# A nanobody against a bacterial RNA methyltransferase

Prolines offer a binder small nonpolar surfaces, while charged side chains need polar partners to make up for the water they lose. This site, on an RNA methyltransferase from an unclassified bacterium, mixes both across loops, helices and a strand. The structures and outcomes described here come from a structural model and, though plausible, have not been checked by experiment.

Target sequence: MPLPAYALLDNIRSVWNVGSMFRTADAAGLSGLFLTGMTATPPRKDMEKTALGATLSVPWDYWQDSAVAAREIQARGLPLVALEQAPGAQAWDSFDFPFPHCFVVGHEVRGVRPEILDIADHIVEIPMFGTKQSLNVAVSFGILAYQVRRRWLESQA

Starting nanobody: QVQLQESGGGLVQAGGSLRLSCAASGNIFIINIAGWYRQAPGKERELVASINSNGRTKYADSVKGRFTISRDNAKNTVYLQMNSLKPEDTAVYYCAALITLLDPSGRPYDRATLYWGQGTQVTVSS

Predicted structure:
Amino acid sequence: MPLPAYALLDNIRSVWNVGSMFRTADAAGLSGLFLTGMTATPPRKDMEKTALGATLSVPWDYWQDSAVAAREIQARGLPLVALEQAPGAQAWDSFDFPFPHCFVVGHEVRGVRPEILDIADHIVEIPMFGTKQSLNVAVSFGILAYQVRRRWLESQA
Amino acid sequence: QVQLQESGGGLVQAGGSLRLSCAASGNIFIINIAGWYRQAPGKERELVASINSNGRTKYADSVKGRFTISRDNAKNTVYLQMNSLKPEDTAVYYCAALITLLDPSGRPYDRATLYWGQGTQVTVSS
Repeated sequence: MPLPAYALLDNIRSVWNVGSMFRTADAAGLSGLFLTGMTATPPRKDMEKTALGATLSVPWDYWQDSAVAAREIQARGLPLVALEQAPGAQAWDSFDFPFPHCFVVGHEVRGVRPEILDIADHIVEIPMFGTKQSLNVAVSFGILAYQVRRRWLESQA
Repeated sequence: QVQLQESGGGLVQAGGSLRLSCAASGNIFIINIAGWYRQAPGKERELVASINSNGRTKYADSVKGRFTISRDNAKNTVYLQMNSLKPEDTAVYYCAALITLLDPSGRPYDRATLYWGQGTQVTVSS
């Protein structure tokens, strides 16, 4: 069953991470990806090393400005759920995701752009319990995508 | 270097009021999101209230209707007005803010960073 959730990739630096997120989006059944700014787009040979054909199965669209994309997504009736550590962020594993929605992952170093954080309907975080301040964005994407899938399955029971 | 300095804490009788302030210093472009957390002895730190740059607020259920978060962007200061205080509100209150700084050339960085204050004690006596 298609998952009524999208993801916005806010200026992802690494083509390898983009390919990995395509593969995860396919596996989780996401309805589509919004690739923005510096985020590489299919087709790319290097992307396929981690995407493994998922660029052909997962719908995607490209926007040059991630903040413009974010506002358009909201205008289409999709609440934005930004993944970031910020005041008022809710824990990833207890947040009651609205359906449909679009979640946002950000640049490997910079995180989600401040302009997007300013308009996000919700912010969720993955707490860190070790010495590192963040996870690889493709790993964070996978954690969040499958939590969204789990919550959707629960809502259909 | 950003510093968040809380003030306005102290001892107050139940039913009374306090106003906490959190002043951010440094080469600040904007405070994107700010919030107040509190931690009572033996308890986990909890969100009390938060406010975005566009003025949207969130409140813990335990403080709704009694506490108001506000901000003064010109002073880079965030406030927590606390009314109808109860002994259960006794805690150390921490300011937290996600802040975009200016670089040396006066342009905003394209990354915001989370900062924490040192905390201010609020004690509500019965």

Numbering is sequential along each chain, not by an antibody scheme. Every swap is in the binder, and a script chooses them. Each trial modifies the working design, the best one so far.

Initially, binder I33 (CDR1), Y37 (framework) and L114 (CDR3) rest against target P87. Framework L47 lies on target G88, whose backbone hydrogen-bonds to binder Y37. CDR2 meets target D118 and A120, and CDR3 meets target R110.

## CDR3 and the target's loops

Trial 1 is S50I+R111D+A112W. Binder S50, in CDR2, grazes target P87 and G88. In CDR3, R111 lies against target R110 and hydrogen-bonds to the backbone there and at V109, while A112 brushes target P114. The variant underperforms in silico. The model cannot place it reliably, so any explanation is tentative: aspartate cannot donate arginine's hydrogen bonds, and tryptophan may be too large.

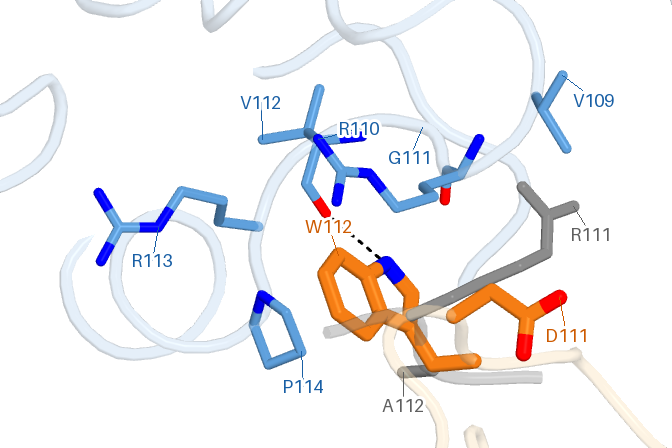
A112W and R111D beside target V109 through P114, with old side chains gray, new ones orange and target residues blue. These views use one predicted model apiece and draw its polar contacts as dashes; only those that persist from model to model count as bonds in the text.

Trial 2, A96W+L98R+D110R, stays within CDR3. Binder A96 skims target P87, L98 sits loosely by target Q85 to P87 and L117, and D110 forms a salt bridge with target R110. The prediction puts this variant far behind, with no dependable pose. Replacing an attractive charge pair with two arginines is one plausible cause, and crowding near the proline is another.

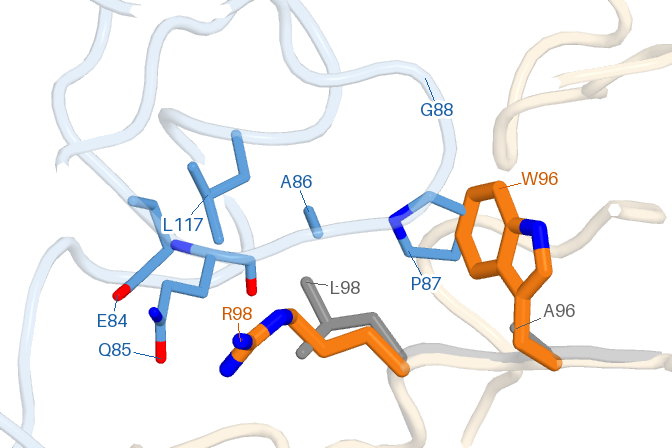
L98R and A96W overlaid on the earlier pose, near target E84 through G88 and L117.

In trial 3, S53Y+A96F+R111S, the starting contacts are binder S53's hydrogen bond to target D118, A96's light touch on target P87, and R111's backbone hydrogen bonds. The set is predicted to destabilize the complex greatly. No convincing pose emerges, perhaps because the new rings fit poorly or because serine is too short to stand in for arginine.

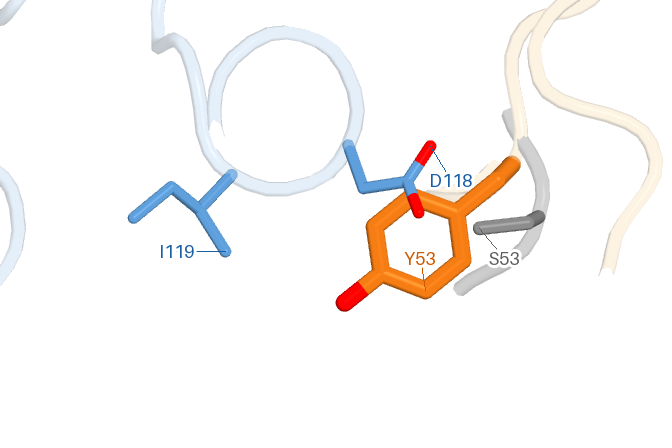
S53Y next to target D118 and I119.

## Around target D118, R110 and P87

Trial 4 brings S53R+R56D+R111H. In CDR2, S53 hydrogen-bonds to target D118 and R56 to the backbone of target A120, while CDR3's R111 engages target V109 and R110. This variant outperforms the start by a wide margin in silico and becomes the working design.

Binder R53 now forms a salt bridge with target D118, and D56 has no lasting contact. Binder H111 gives up the backbone bonds but still lies against target R110, and L114 picks up target Q85. The new charge pair may help, as may having a mostly neutral histidine beside a target arginine, but the swaps cannot be credited separately.

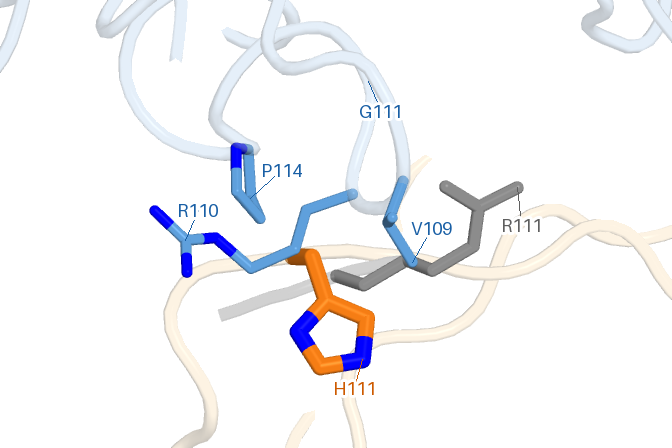
R111H alongside target V109, R110, G111 and P114.

Trial 5 is S50Q+D110V+H111R. Binder S50 lightly touches target P87 and G88, while D110 pairs with target R110 and H111 rests against it. The variant comes out far behind in the prediction and has no trustworthy pose. Removing an acid and adding a base beside the target's arginine probably hurts, although glutamine could also crowd the loop.

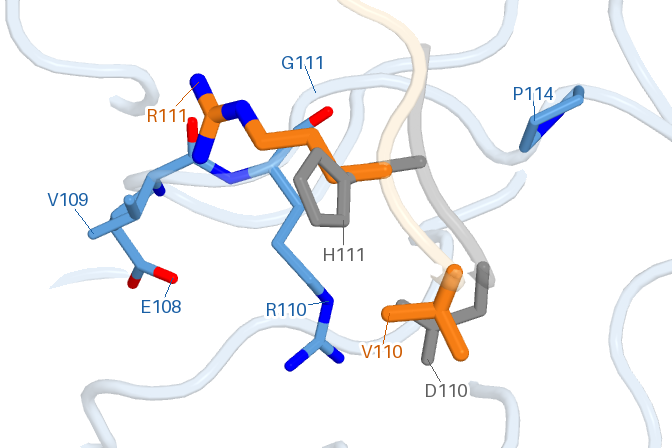
H111R and D110V overlaid on the earlier pose, near target E108 through G111 and P114.

Trial 6, I33L+A34M+S50F, centers on target P87, which binder I33 presses against and A34 and S50 only graze. It underperforms badly in silico. Without a reliable pose the cause is uncertain, but a light contact need not mean there is room for a larger side chain.

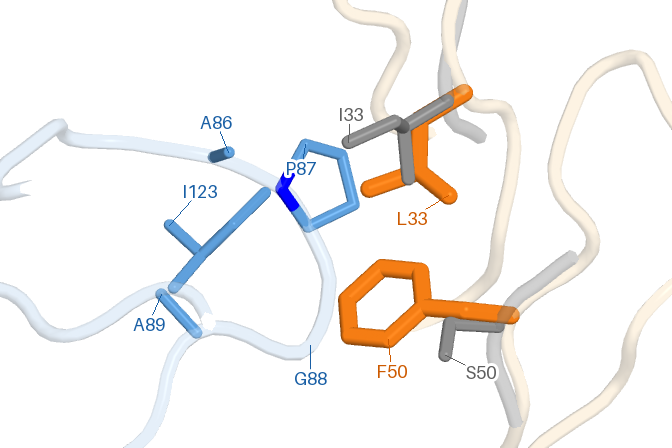
I33L and S50F overlaid on the earlier pose, near target A86 through A89 and I123.

Trial 7, R53S+D110E, alters the binder residues that form salt bridges with target D118 and R110, respectively. The pair is predicted to destabilize the complex. Binder E110 keeps its salt bridge, S53 makes a hydrogen bond in place of one, and L114 loses target Q85. The missing charge at 53 is a reasonable suspect, though the longer acid may also contribute.

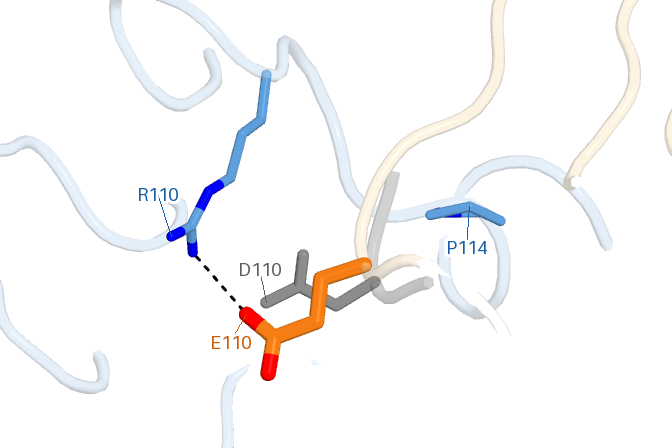
D110E with target R110 and P114.

## The flanks of target P87 and P114

Trial 8 is G35I+A112V+L114Y. Binder G35 (CDR1) just reaches target P87, A112 brushes target R110 and P114, and L114 nestles against target Q85 and P87. The variant falls far behind in the prediction, and its placement is unresolved. Every swap adds volume, which suggests crowding.

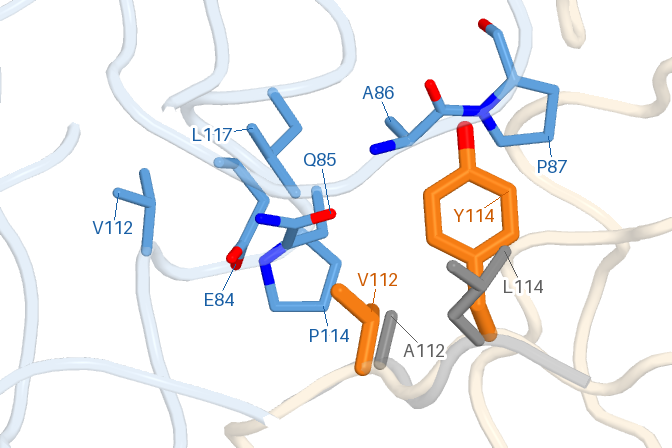
L114Y and A112V overlaid on the earlier pose, near target E84 through P87, V112, P114 and L117.

Trial 9, A34F+N54R+A112L, replaces residues with only glancing contacts: binder A34 with target P87, N54 (CDR2) with target D118, and A112 with target R110 and P114. It underperforms in silico.

Binder R54 hydrogen-bonds to the backbone of target D118, L112 lies against target P114 and L117, and L98 gains target A86 and L117. Binder F34 still only skims the proline, and L114 loses target Q85. These mostly added contacts do not explain the result.

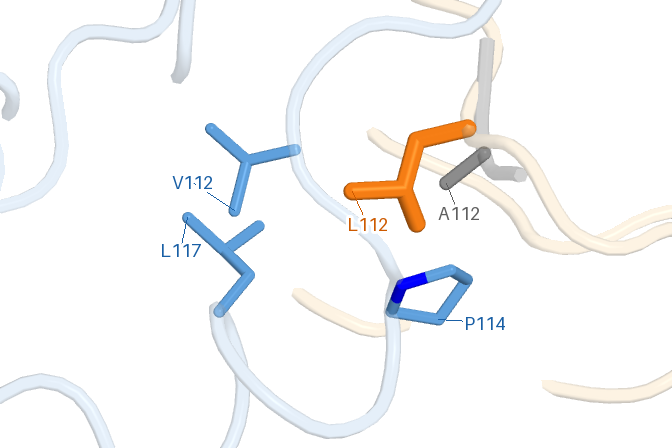
A112L near target V112, P114 and L117.

Trial 10 is N54A+Y109L. Binder N54 grazes target D118, and Y109, in CDR3, has no persistent target contact. The swaps are predicted to stabilize the complex, and both enter the working design. Neither new residue touches the target steadily, so the contacts offer no explanation. An effect on loop shape is possible.

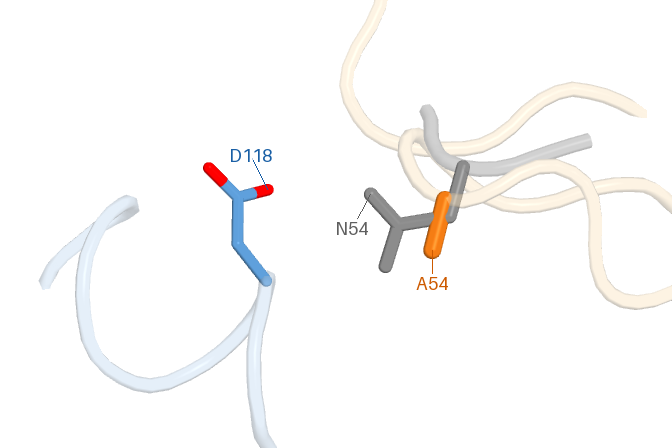
N54A beside target D118.

In trial 11, A34D+S50G+T100M, binder A34 and S50 begin at the edge of target P87, S50 also near target G88, and T100 (CDR3) at the edge of target P114. The variant underperforms severely in silico, with no credible pose. Aspartate may be costly in a sheltered spot, and glycine may loosen the binder's backbone.

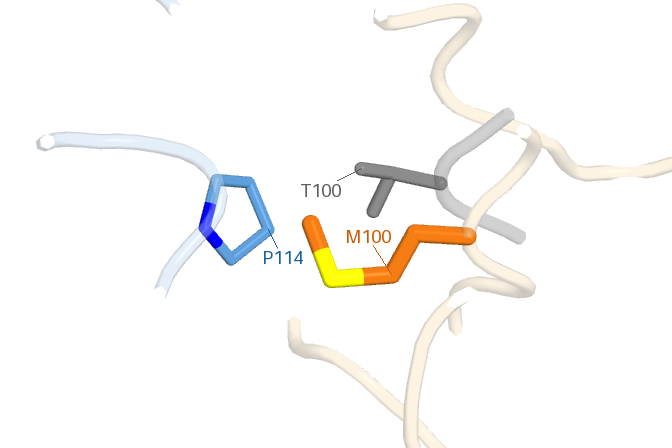
T100M overlaid on the earlier pose, beside target P114.

Trial 12 is G35M+A96Y+A112G. Binder G35 and A96 lightly touch target P87, as A112 does target R110 and P114. A large destabilization is predicted, and the model settles on no pose. Every variant with an aromatic at 96 or a large residue at 35 has behaved this way, suggesting limited room, though other swaps were always present.

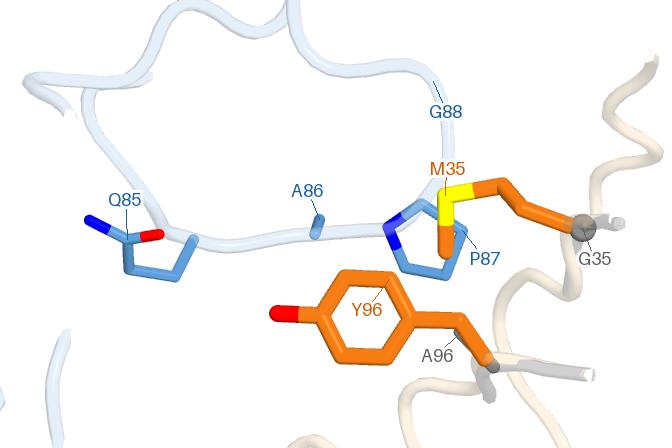
A96Y and G35M overlaid on the earlier pose, near target Q85 through G88.

Trial 13 is I33R+R53S+K58E. Binder I33 rests on target P87, R53 pairs with target D118, and K58, in CDR2, hydrogen-bonds to the backbone of target G88. The variant comes out far behind in the prediction.

The nanobody adopts a different pose. Binder R33 lies on target P43 and R44, E58 lies on target K45, and S53 has no steady partner. Despite new backbone hydrogen bonds, like charges approach: binder R33 with target R44, and binder E58 with target D46. The original site probably no longer suits this binder.

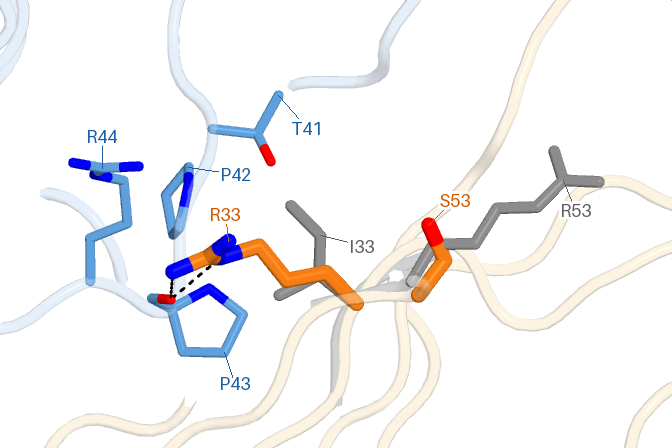
I33R and R53S, with the old binder overlaid on the new pose, and target T41 through R44.

Trial 14, S50H+D110W+A112L, replaces binder S50 beside target P87 and G88, D110 in its salt bridge with target R110, and A112 near target R110 and P114. It underperforms heavily in silico.

Binder H50 presses on target P87 and G88, W110 spreads over target N11, R110, R113 and P114, and L112 makes a backbone hydrogen bond with target R110. Binder H111 shifts from target R110 to V109, and N32 loses its hydrogen bond to target D118. The added packing apparently cannot repay the lost polar pairings.

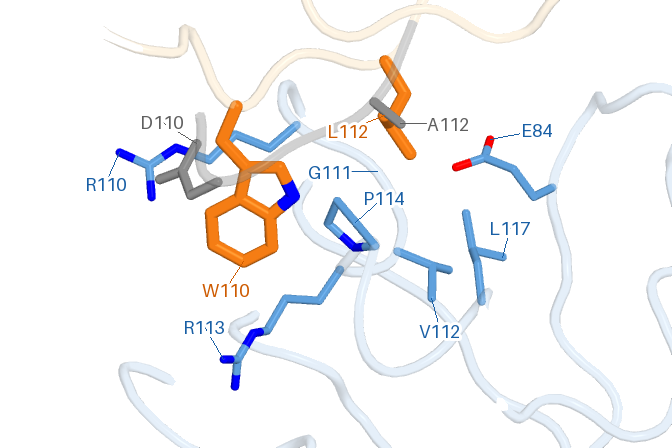
D110W and A112L near target E84, R110 through P114, and L117.

## CDR2 and target D118 to H122

Trial 15 is I30R+A34Y+D56R. Binder I30 (CDR1) and D56 have no steady partners, and A34 grazes target P87. The variant comes out ahead in the prediction and becomes the working design.

Binder R30 forms a salt bridge with target D118 as R53 loses its own, and the restored R56 pairs with target D121. Binder N52 gains contact with target D118, including a backbone hydrogen bond, and N32 meets target P114. Binder Y34 still only skims the proline. A better match to the acidic stretch is the likely reason, though no swap is isolated.

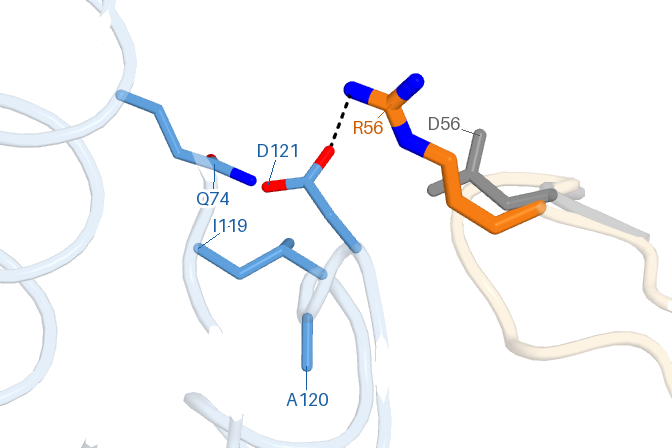
D56R, with the old binder overlaid on the new pose, near target Q74 and I119 through D121.

Trial 16 is Y34A+K58N+H111R. Binder Y34 brushes target P87, and H111 lies against target R110. Binder K58 now hydrogen-bonds to target H122 and the backbone of target D121. The set is predicted to destabilize the complex. Binder A34 and R111 keep similar contacts and I33 gains target I123, but N58 only grazes target G88 and Q90. Asparagine seems too short to replace lysine here.

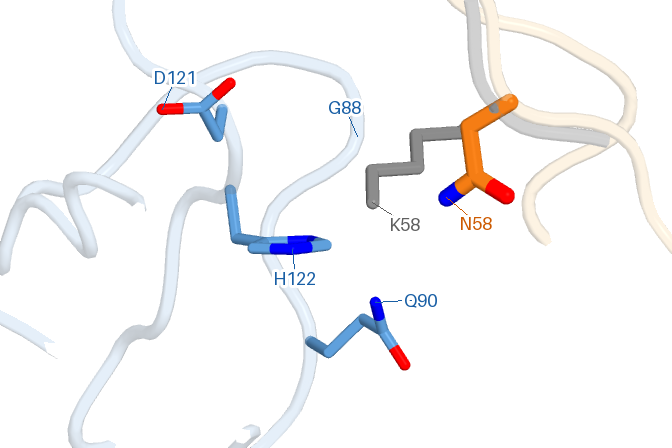
K58N near target G88, Q90, D121 and H122.

In trial 17, R53Y+R56S+T100K, binder R53 begins against target D118, R56 paired with target D121, and T100 just touching target P114. The variant underperforms in silico. Binder Y53 preserves the packing, and K100 rests on target P114 and forms a salt bridge with target E115. However, S56 scarcely reaches target A120 and D121, and H111 loses target R110. The new charge pair evidently does not offset the losses.

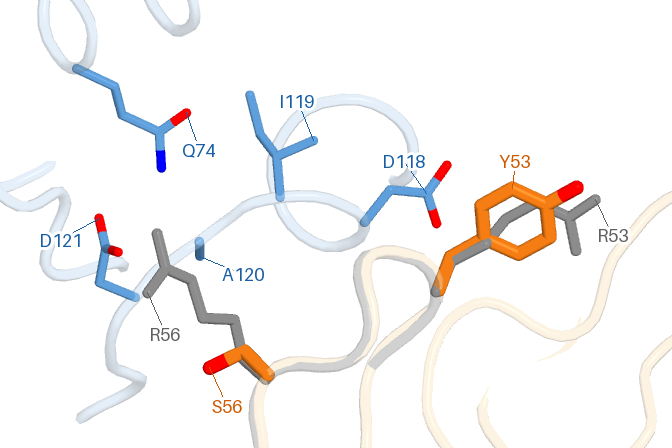
R56S and R53Y near target Q74 and D118 through D121.

Trial 18, Y34A+R56G+K58N, changes binder Y34 at the edge of target P87, along with R56 and K58, which hold target D121 and H122. The prediction places it behind.

Binder A34 still grazes the proline, but G56 and N58 have no lasting contacts. Binder N52 loses its backbone bond to target D118, and A112 loses target P114. New packing of binder I33, A96 and L98 on target I123, P87 and L117 seems insufficient to replace them.

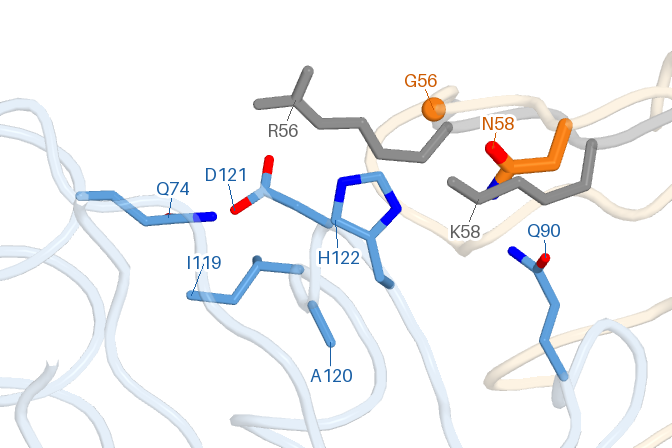
K58N and R56G near target Q74, Q90 and I119 through H122.

## What this target wants from a binder

The best design overall comes from trial 15. It carries I30R+A34Y+S53R+N54A+Y109L+R111H, with position 56 back to arginine. It far outperforms the start in silico, and its interface is modelled with confidence.

Final nanobody: QVQLQESGGGLVQAGGSLRLSCAASGNIFRINIYGWYRQAPGKERELVASINRAGRTKYADSVKGRFTISRDNAKNTVYLQMNSLKPEDTAVYYCAALITLLDPSGRPLDHATLYWGQGTQVTVSS

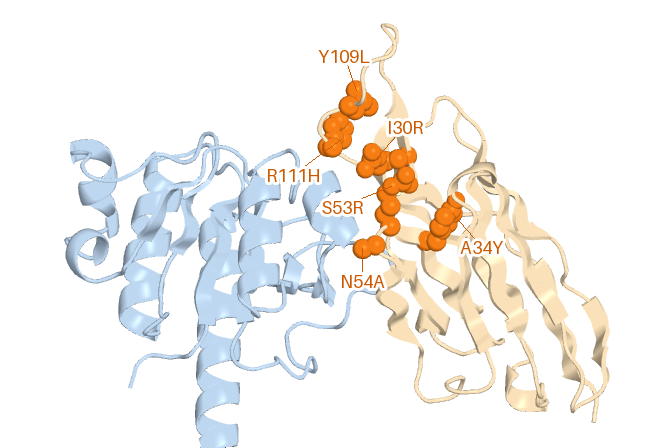
The final complex, with the target pale blue, the binder pale orange and side chains that differ from the start as orange spheres.

The predictions favor a close, largely nonpolar fit around target P87 and G88, supplied by binder I33, Y37, L47 and L114. Along target D118 to H122, they favor long, basic side chains: binder R30 and R53 at D118, R56 at D121, and K58 at H122. Binder N32 and N52 add hydrogen bonds, and the small A54 ends up bonded backbone to backbone with target D118. Target R110 is best met by an acid at binder 110 and histidine at 111, with a small residue at 112 against target P114.

The predictions discourage bulk at binder 35, 50, 96 and 112, removing the acid at 110, and shortening 56 or 58 in the final design. Because swaps always came in groups, these preferences are inferences from recurring patterns. Across them, well-matched charges and hydrogen bonds appear to matter more than extra contact area.